# Side-chain swaps in a minibinder against an XRE family regulator

The starting design is a 64-residue minibinder with two helices, the first of which lies along the target and supplies most of the interface. The target is an XRE family transcriptional regulator with a cupin sensor, from Chitinophagaceae; the sequence shown may be one domain of it.

Target: MENDIILQIGNRIREKRKEGNVTLQELADSAGVSKGLISQIENNRTVPSLPVLLNIIKALQVDLNAFFDNLDAGKDNEPVLIKAGEGKAIKKEYSNGSHYHRIISFRHNGRLVDVVLYRQEKGARRGMVSTNAIEYNYMLRGKMQYEIEGKTYILEEGDSFHYDARKPHLTRCLEGKDCLMLVIYFFEEEA

Starting design: MSEEQKDALRLLALYLETARFYHEFDRRHGDLSEEEIEEFERQMREGKEAYREAVERFEREARQ

Structure prediction before any mutation:
């Protein structure tokens, strides 16, 4: 069973669409979106907004609680084992050379925690951004430069870096090899 | 509220938060136009509203 709710939902949409003998185009038309978007959602390449997801479920003519029947994001307080290489994680590739491989998301004391294996291609940089989270980073490979509030921080293999990602920051992969980090996001609740 | 309805709401809440963080990550790692950023913000507000409507619907059904 997939532990990532996003993976399970994409798979369920495909399952219900095929059960109803509905084409990608027919579902897209009924849900008011493009065929390409339906395909990307089913293949876990993109994450729709909740209103879009609800429109898709409605277009599939499946009751909301029936759509979620037997979906499981894990039981509270049970151990979760994520095996390497089994293709259960969502992977995203961005034009700026960043690669995101989600390992697990879970709630702890009302806070969403997201654990990511992050790779930045050699020589790549990312512009100034902020995230509504505290970050803990562990440098696995390469040499990463952070710029935060006018200060520069250099992470080498084995270094740990904990910072308030709400402060604007940017990164650059400095050496002639890719940068790989384990990143843990501790997201803040929206006001 | 039935256990099935409670589970659906729990999964919708997890989905909403997970989708928000994917959206934030896309914004962080992509070149997004002002229009794309505004659209994402609108979708997040609509998502919270859609979730509240689902909760209210299930609460009404439980009272009947």
């Amino acid at each position: 069973m997939e532990n990532d709710i996003i993976l399970q939902i994409g798979n369920r949409i495909r399952e219900k669409r095929k059960e109803g003998n509905v084409t990608l185009q027919e579902l897209a038309d009924s849900a008011g979106v493009s065929k390409g978007l339906i395909s990307q959602i089913e293949n876990n390449r993109t994450v729709p907004s909740l209103p879009v997801l609800l429109n898709i479920i409605k277009a599939l003519q499946v009751d909301l609680n029936a759509f979620f029947d037997n979906l499981d994001a894990g039981k509270d307080n049970e151990p979760v084992l994520i095996k390497a290489g089994e293709g259960k994680a969502i992977k995203k590739e961005y034009s700026n050379g960043s690669h995101y491989h989600r390992i697990i998301s879970f709630r702890h004391n009302g806070r969403l925690v997201d654990v990511v294996l992050y790779r930045q291609e050699k020589g790549a940089r990312r512009g100034m951004v902020s995230t509504n989270a505290i970050e803990y980073n562990y440098m696995l490979r390469g040499k990463m430069q952070y710029e935060i509030e006018g200060k520069t921080y250099i992470l080498e293999e084995g270094d740990s870096f904990h910072y308030d990602a709400r402060k604007p920051h940017l990164t650059r992969c400095l050496e002639g090899k890719d940068c790989l980090m384990l990143v843990i996001y501790f997201f803040e609740e929206e006001a | 509220m039935s256990e099935e309805q409670k589970d659906a709401l729990r999964l919708l809440a997890l989905y909403l938060e997970t989708a928000r963080f994917y959206h934030e990550f896309d914004r962080r790692h992509g070149d997004l136009s002002e229009e794309e950023i505004e659209e994402f913000e609108r979708q997040m507000r609509e998502g919270k509203e859609a979730y509240r409507e689902a909760v209210e619907r299930f609460e009404r059904e439980a009272r009947q």

On binder helix 1, Ala8, Leu11 and Leu12 gather around target Phe68, while Tyr15 sits among target Ile6, Ile9, Val47, Pro48, Leu50 and Leu53. Farther along, binder Phe21, Phe25 and Asp26 meet the target's strands. Helix 2 adds Gln43, Ala50 and Phe58, against target Ser49, Leu50 and Leu64 respectively.

Each mutant is compared with its parent, the best design up to that point, and every swap is in the binder. All structures, and all gains, losses and ties in affinity, are computed estimates rather than measurements.

## Glu46Lys

Glu46Lys lowers predicted affinity. The parent's glutamate, on helix 2, only grazes target Pro51, and the mutant cannot be placed reliably on the target. That faint contact does not explain the cost of reversing the charge.

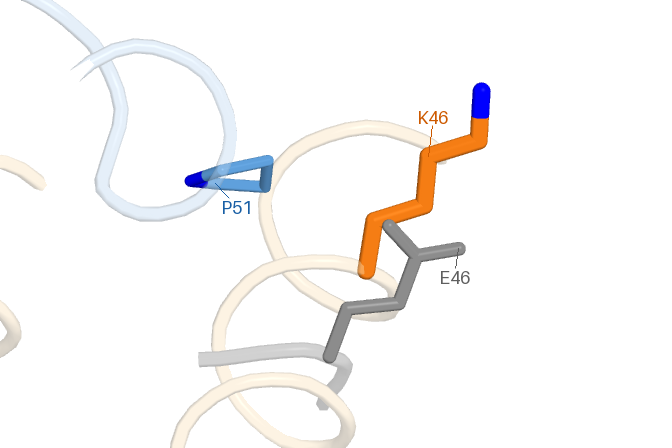
Glu46Lys beside target Pro51, with the old side chain gray, the new one orange and the target blue. In every panel, a dashed line is a polar contact in that particular model; only those that persist from model to model count as bonds in the text.

## His29Tyr

The His29Tyr mutant is predicted to bind more weakly. In the parent, the histidine rests against target Tyr94 and Arg126. The larger tyrosine ring may fit poorly there, though no dependable model of the mutant complex is available to show it.

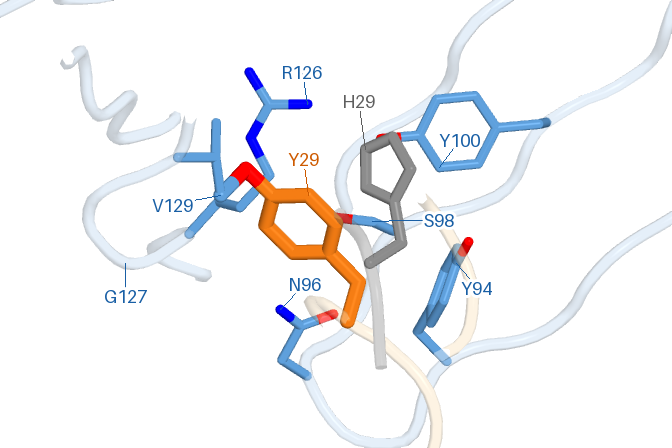
His29Tyr near target Tyr94, Tyr100, Arg126 and Val129.

## Tyr15Leu

With Tyr15Leu, predicted affinity decreases. The tyrosine fills the hydrophobic patch around target Ile9 and Leu50 and hydrogen-bonds to the backbone of target Pro48. The mutant's placement is uncertain, but leucine is shorter and has no hydroxyl, which suggests that hydrophobicity alone is not enough here.

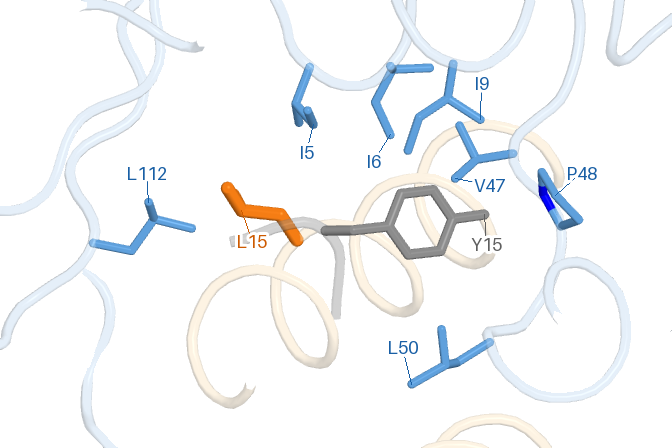
Tyr15Leu laid onto the parent's pose, among target Ile6, Ile9, Val47, Pro48 and Leu50.

## Asp26Ala

Asp26Ala leaves predicted affinity about the same. The aspartate forms a salt bridge with target Lys92 and a hydrogen bond with target Tyr94, whereas alanine hardly reaches either. Binder Leu12 also loses contact with target Leu64. Polar pairs often gain little over contact with water, which may be why these are dispensable. The parent is kept.

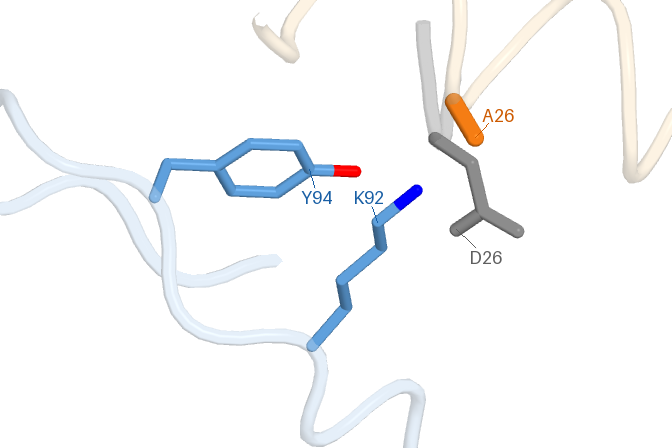
Asp26Ala beside target Lys92 and Tyr94.

## Phe25Tyr

Predicted affinity is lower with Phe25Tyr. The phenylalanine lies against target Tyr100 and Tyr185, and the mutant has no well-defined binding position. One possible reason is that the added hydroxyl crowds the site or is buried without a partner.

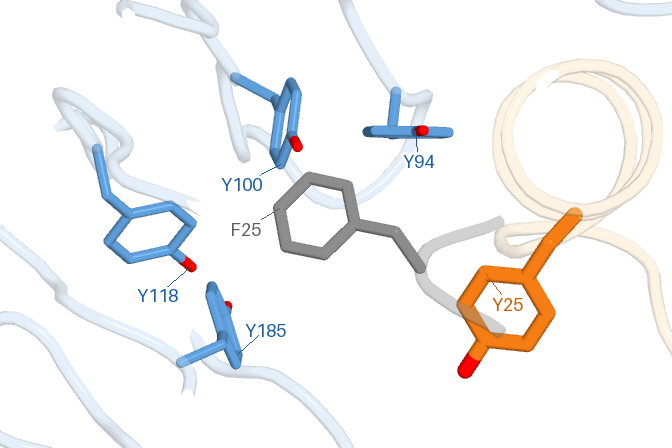
Phe25Tyr laid onto the parent's pose, with target Tyr94, Tyr100, Tyr118 and Tyr185.

## Glu46Leu

Glu46Leu is predicted to weaken binding. The glutamate makes only its glancing contact with target Pro51, and the leucine's contacts cannot be assigned. Since lysine and leucine both do worse, the negative charge may help in a way the contacts do not reveal.

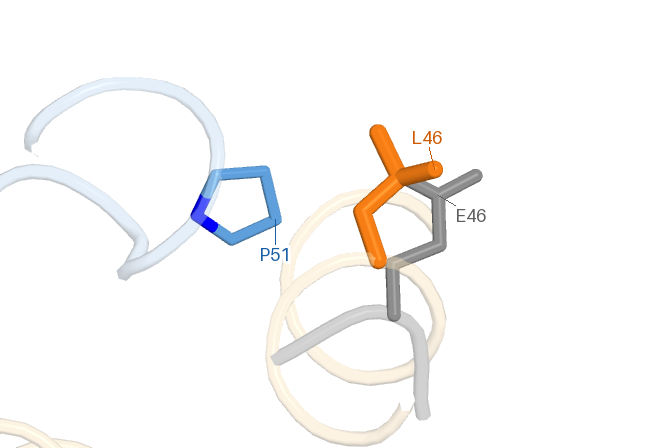
Glu46Leu laid onto the parent's pose, beside target Pro51.

## Asp31Trp

The Asp31Trp mutant is predicted to bind far more tightly and becomes the parent. The aspartate, in the binder's loop, has no lasting contact with the target. Tryptophan lies against target Lys92, Tyr94 and Tyr100 and hydrogen-bonds to Tyr94. Its broad ring suits aromatic neighbors and the hydrocarbon stem of a lysine, so it plausibly anchors the loop.

The binder also shifts, which may contribute. Its Leu14 gains target Ala73, and its Phe21 trades target Phe187 for Ser105 and Phe106. Binder Glu17 loses its salt bridge with target Arg107, and binder Leu12 leaves target Leu64. Several other binder positions now have different neighbors too.

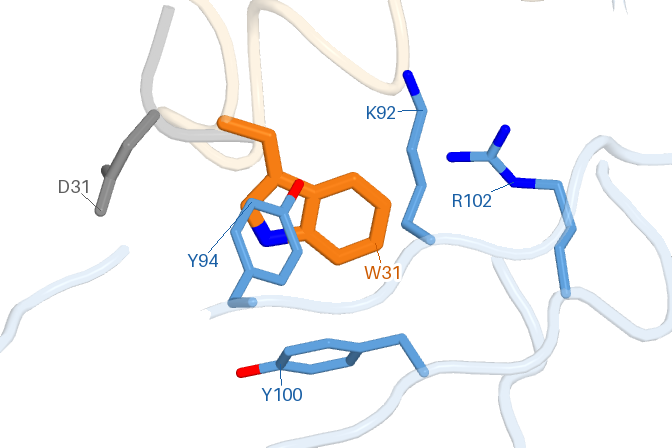
Asp31Trp with the old binder laid onto the new pose, near target Lys92, Tyr94, Tyr100 and Arg102.

## Phe25Ala and His29Tyr

Together, Phe25Ala and His29Tyr sharply decrease predicted affinity. In the shifted parent, the phenylalanine touches target Ser105, Leu112, Val113, Asp114 and Phe187. The histidine hydrogen-bonds to target Asp114 and rests on target Tyr185 and Phe187. No trustworthy arrangement emerges for the mutant. Alanine could leave a cavity and tyrosine could disrupt the hydrogen bond, but their effects cannot be separated.

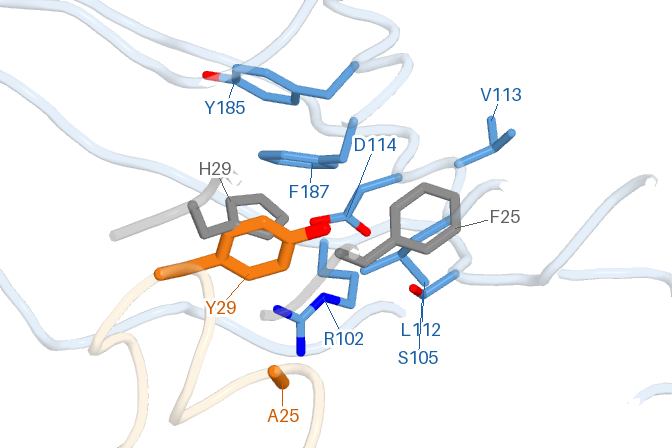
Phe25Ala and His29Tyr near target Ser105, Leu112, Asp114, Tyr185 and Phe187.

## Gln5Lys and Gln43Thr

Predicted affinity is much lower with Gln5Lys and Gln43Thr. Binder Gln5 just brushes target Asn65, while binder Gln43 leans on target Ser49. The mutant's contacts are uncertain, and the modest old ones neither explain so large a loss nor point to one swap.

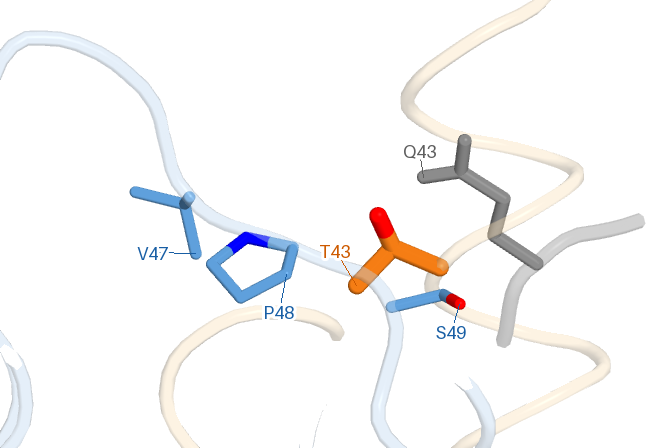
Gln43Thr laid onto the parent's pose, beside target Val47, Pro48 and Ser49.

## Tyr15Lys

The Tyr15Lys mutant is predicted to bind far more weakly. The parent's tyrosine still occupies its hydrophobic patch and bonds to the backbone of target Pro48. Although the mutant cannot be positioned with confidence, lysine would bring a charge among nonpolar side chains. Taken with the leucine result, this suggests that the site favors a large ring with a polar tip.

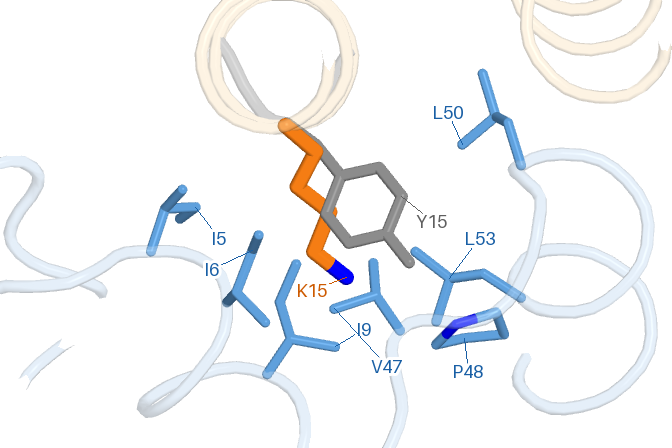
Tyr15Lys laid onto the parent's pose, among target Ile6, Ile9, Pro48, Leu50 and Leu53.

## Glu4His and Arg10Glu

Combining Glu4His with Arg10Glu greatly reduces predicted affinity. Glutamate and histidine at binder position 4 both skim target Asn65. At position 10, the arginine's slight contact with target Ala73 disappears, and elsewhere binder Arg28 loses target Leu112. These small changes do not account for the drop. A new negative charge near the target's acidic loop, which holds Asp69 and Asp72, may contribute, but neither swap is tested alone.

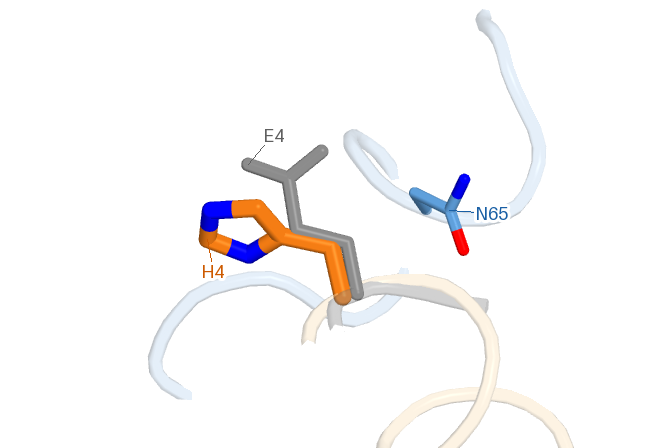
Glu4His beside target Asn65.

## Arg27His and Arg28Leu

With Arg27His and Arg28Leu, predicted affinity falls steeply. Both parent arginines form salt bridges with target Glu190. Binder Arg28 also lies along target Leu112 and Phe187 and hydrogen-bonds to the backbone of target Glu188. The mutant complex is unresolved, but leucine and a mostly neutral histidine are unlikely to sustain this network. The share due to each swap is unknown.

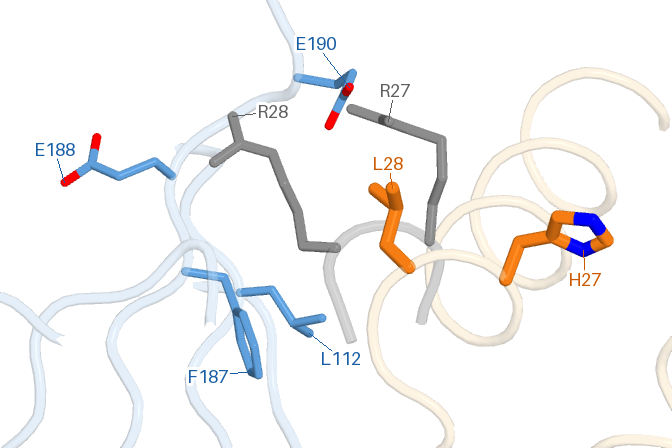
Arg27His and Arg28Leu near target Leu112, Phe187, Glu188 and Glu190.

## Gln5Ser and Phe25Ile

Predicted affinity increases with Gln5Ser and Phe25Ile, and both are carried forward. Serine, like glutamine, only grazes target Asn65. Isoleucine keeps target Leu112 and Asp114 but gives up the ring's other contacts. Meanwhile, binder Phe21 gains target Leu112 and binder Tyr22 loses target Ser105. A compact hydrophobic side chain may let its neighbors settle better, although either swap could be responsible.

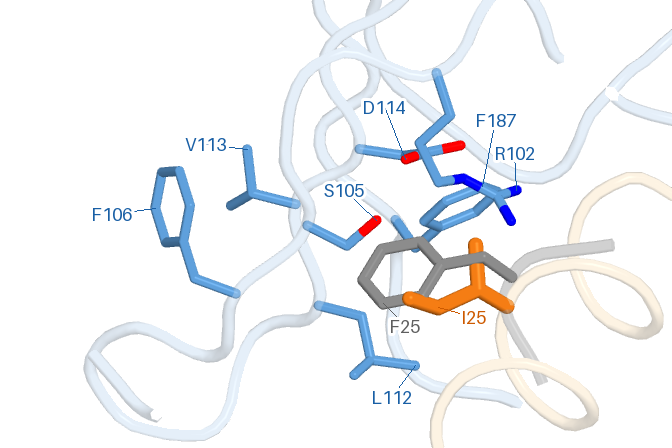
Phe25Ile among target Ser105, Phe106, Leu112, Asp114 and Phe187.

## Ala19Arg

Ala19Arg gives higher predicted affinity and joins the parent. Alanine scarcely reaches target Ile6 and Val47, whereas arginine lies against Val47 and hydrogen-bonds to its backbone. A long side chain ending in hydrogen-bond donors suits an available backbone carbonyl. This apparently outweighs the packing lost between binder Tyr15 and target Pro48, and between binder Ala50 and target Pro51.

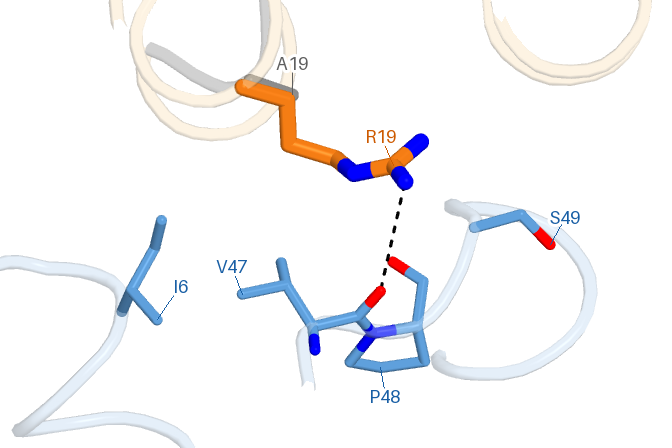
Ala19Arg near target Ile6, Val47, Pro48 and Ser49.

## Asp7Arg

The Asp7Arg mutant is predicted to bind more tightly and becomes the parent. Aspartate has no stable partner, while arginine hydrogen-bonds to the backbone of target Phe68 and Leu71. Binder Leu11 also picks up target Ala73. The gain could come from the new bonds or from removing a negative charge near target Asp69 and Asp72.

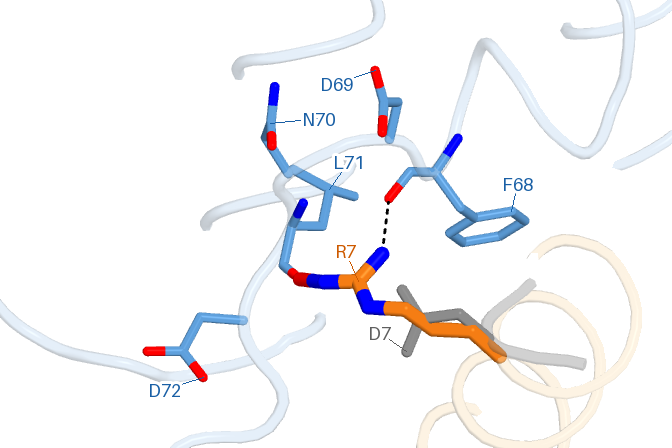
Asp7Arg beside target Phe68, Asp69, Asn70, Leu71 and Asp72.

## Leu14Tyr and Phe58Ile

Predicted affinity is essentially unchanged by Leu14Tyr with Phe58Ile, so the parent stays. Tyrosine covers target Ile5 and Ala73, as leucine does. Phenylalanine rests on target Leu64 and Asn65, but isoleucine only brushes Leu64. Binder Ala8, Leu12 and Ala50 gain target Leu64, Leu54 and Pro51 respectively. Both swaps may be neutral, or their effects may cancel.

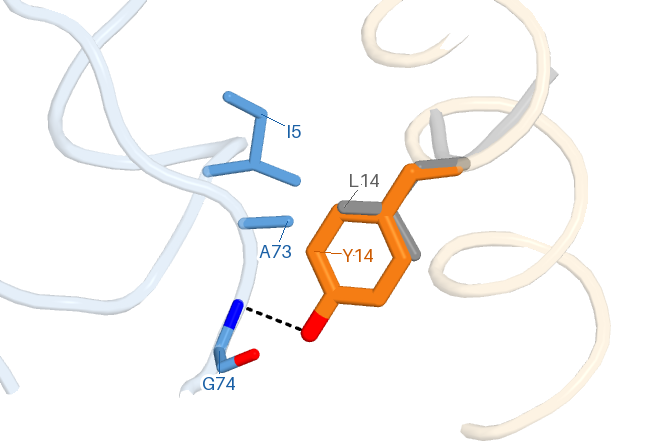
Leu14Tyr near target Ile5, Ala73 and Gly74.

## Arg7Asn

The Arg7Asn mutant is predicted to bind about as tightly as the parent, which is retained. Asparagine loses the backbone bonds to target Phe68 and Leu71, keeping a faint touch on Phe68, while binder Leu12 gains target Leu54. The earlier gain at position 7 therefore probably owes more to removing aspartate than to arginine's hydrogen bonds.

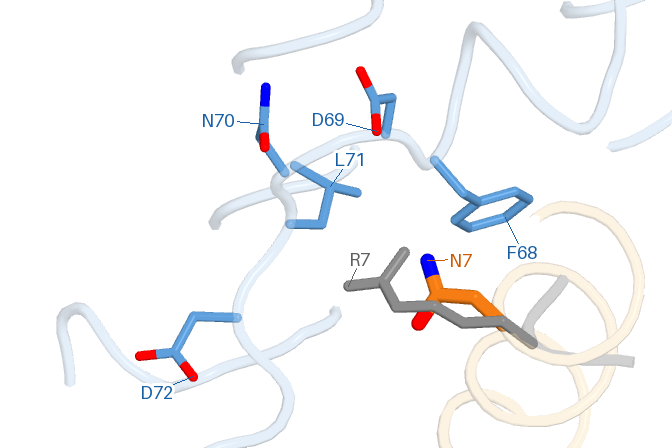
Arg7Asn beside target Phe68, Asp69, Asn70, Leu71 and Asp72.

## The final design

The best design carries Gln5Ser, Asp7Arg, Ala19Arg, Phe25Ile and Asp31Trp. Its predicted affinity is far higher than that of the start, and its interface is modelled with confidence.

Final design: MSEESKRALRLLALYLETRRFYHEIDRRHGWLSEEEIEEFERQMREGKEAYREAVERFEREARQ

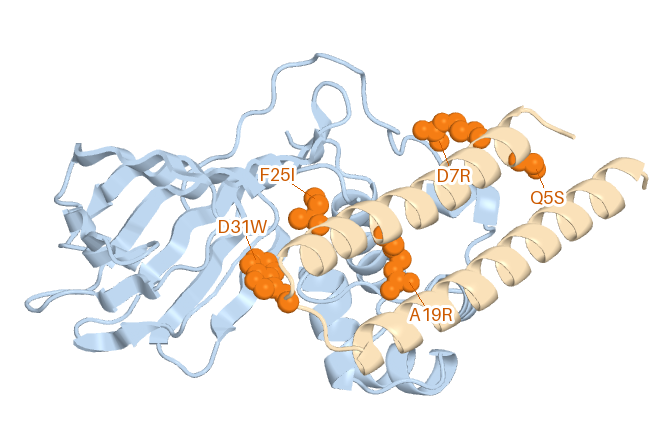
The final complex, with the target pale blue, the binder pale orange and the side chains that differ from the start as orange spheres.

## What this target wants from a binder

The predictions favor a helix with a hydrophobic face, centered on binder Tyr15, whose ring fills a nonpolar patch while it bonds to the target backbone. They also favor tryptophan at binder position 31, against target Lys92 and Tyr100, the swap with the largest predicted gain.

Over the target's strands, the favored combination is a hydrophobic side chain such as isoleucine at binder position 25, histidine at 29 facing target Asp114, and arginines at 27 and 28 facing target Glu190. Much of that evidence comes from paired swaps. Arginine is favored at binder position 19, where it reaches the backbone of target Val47, and either arginine or asparagine serves at 7.

The predictions argue against aspartate at binder position 7, leucine or lysine at 15, and, at least in the starting pose, tyrosine at 25 or 29. They also favor keeping binder Glu46, even though it makes little direct contact.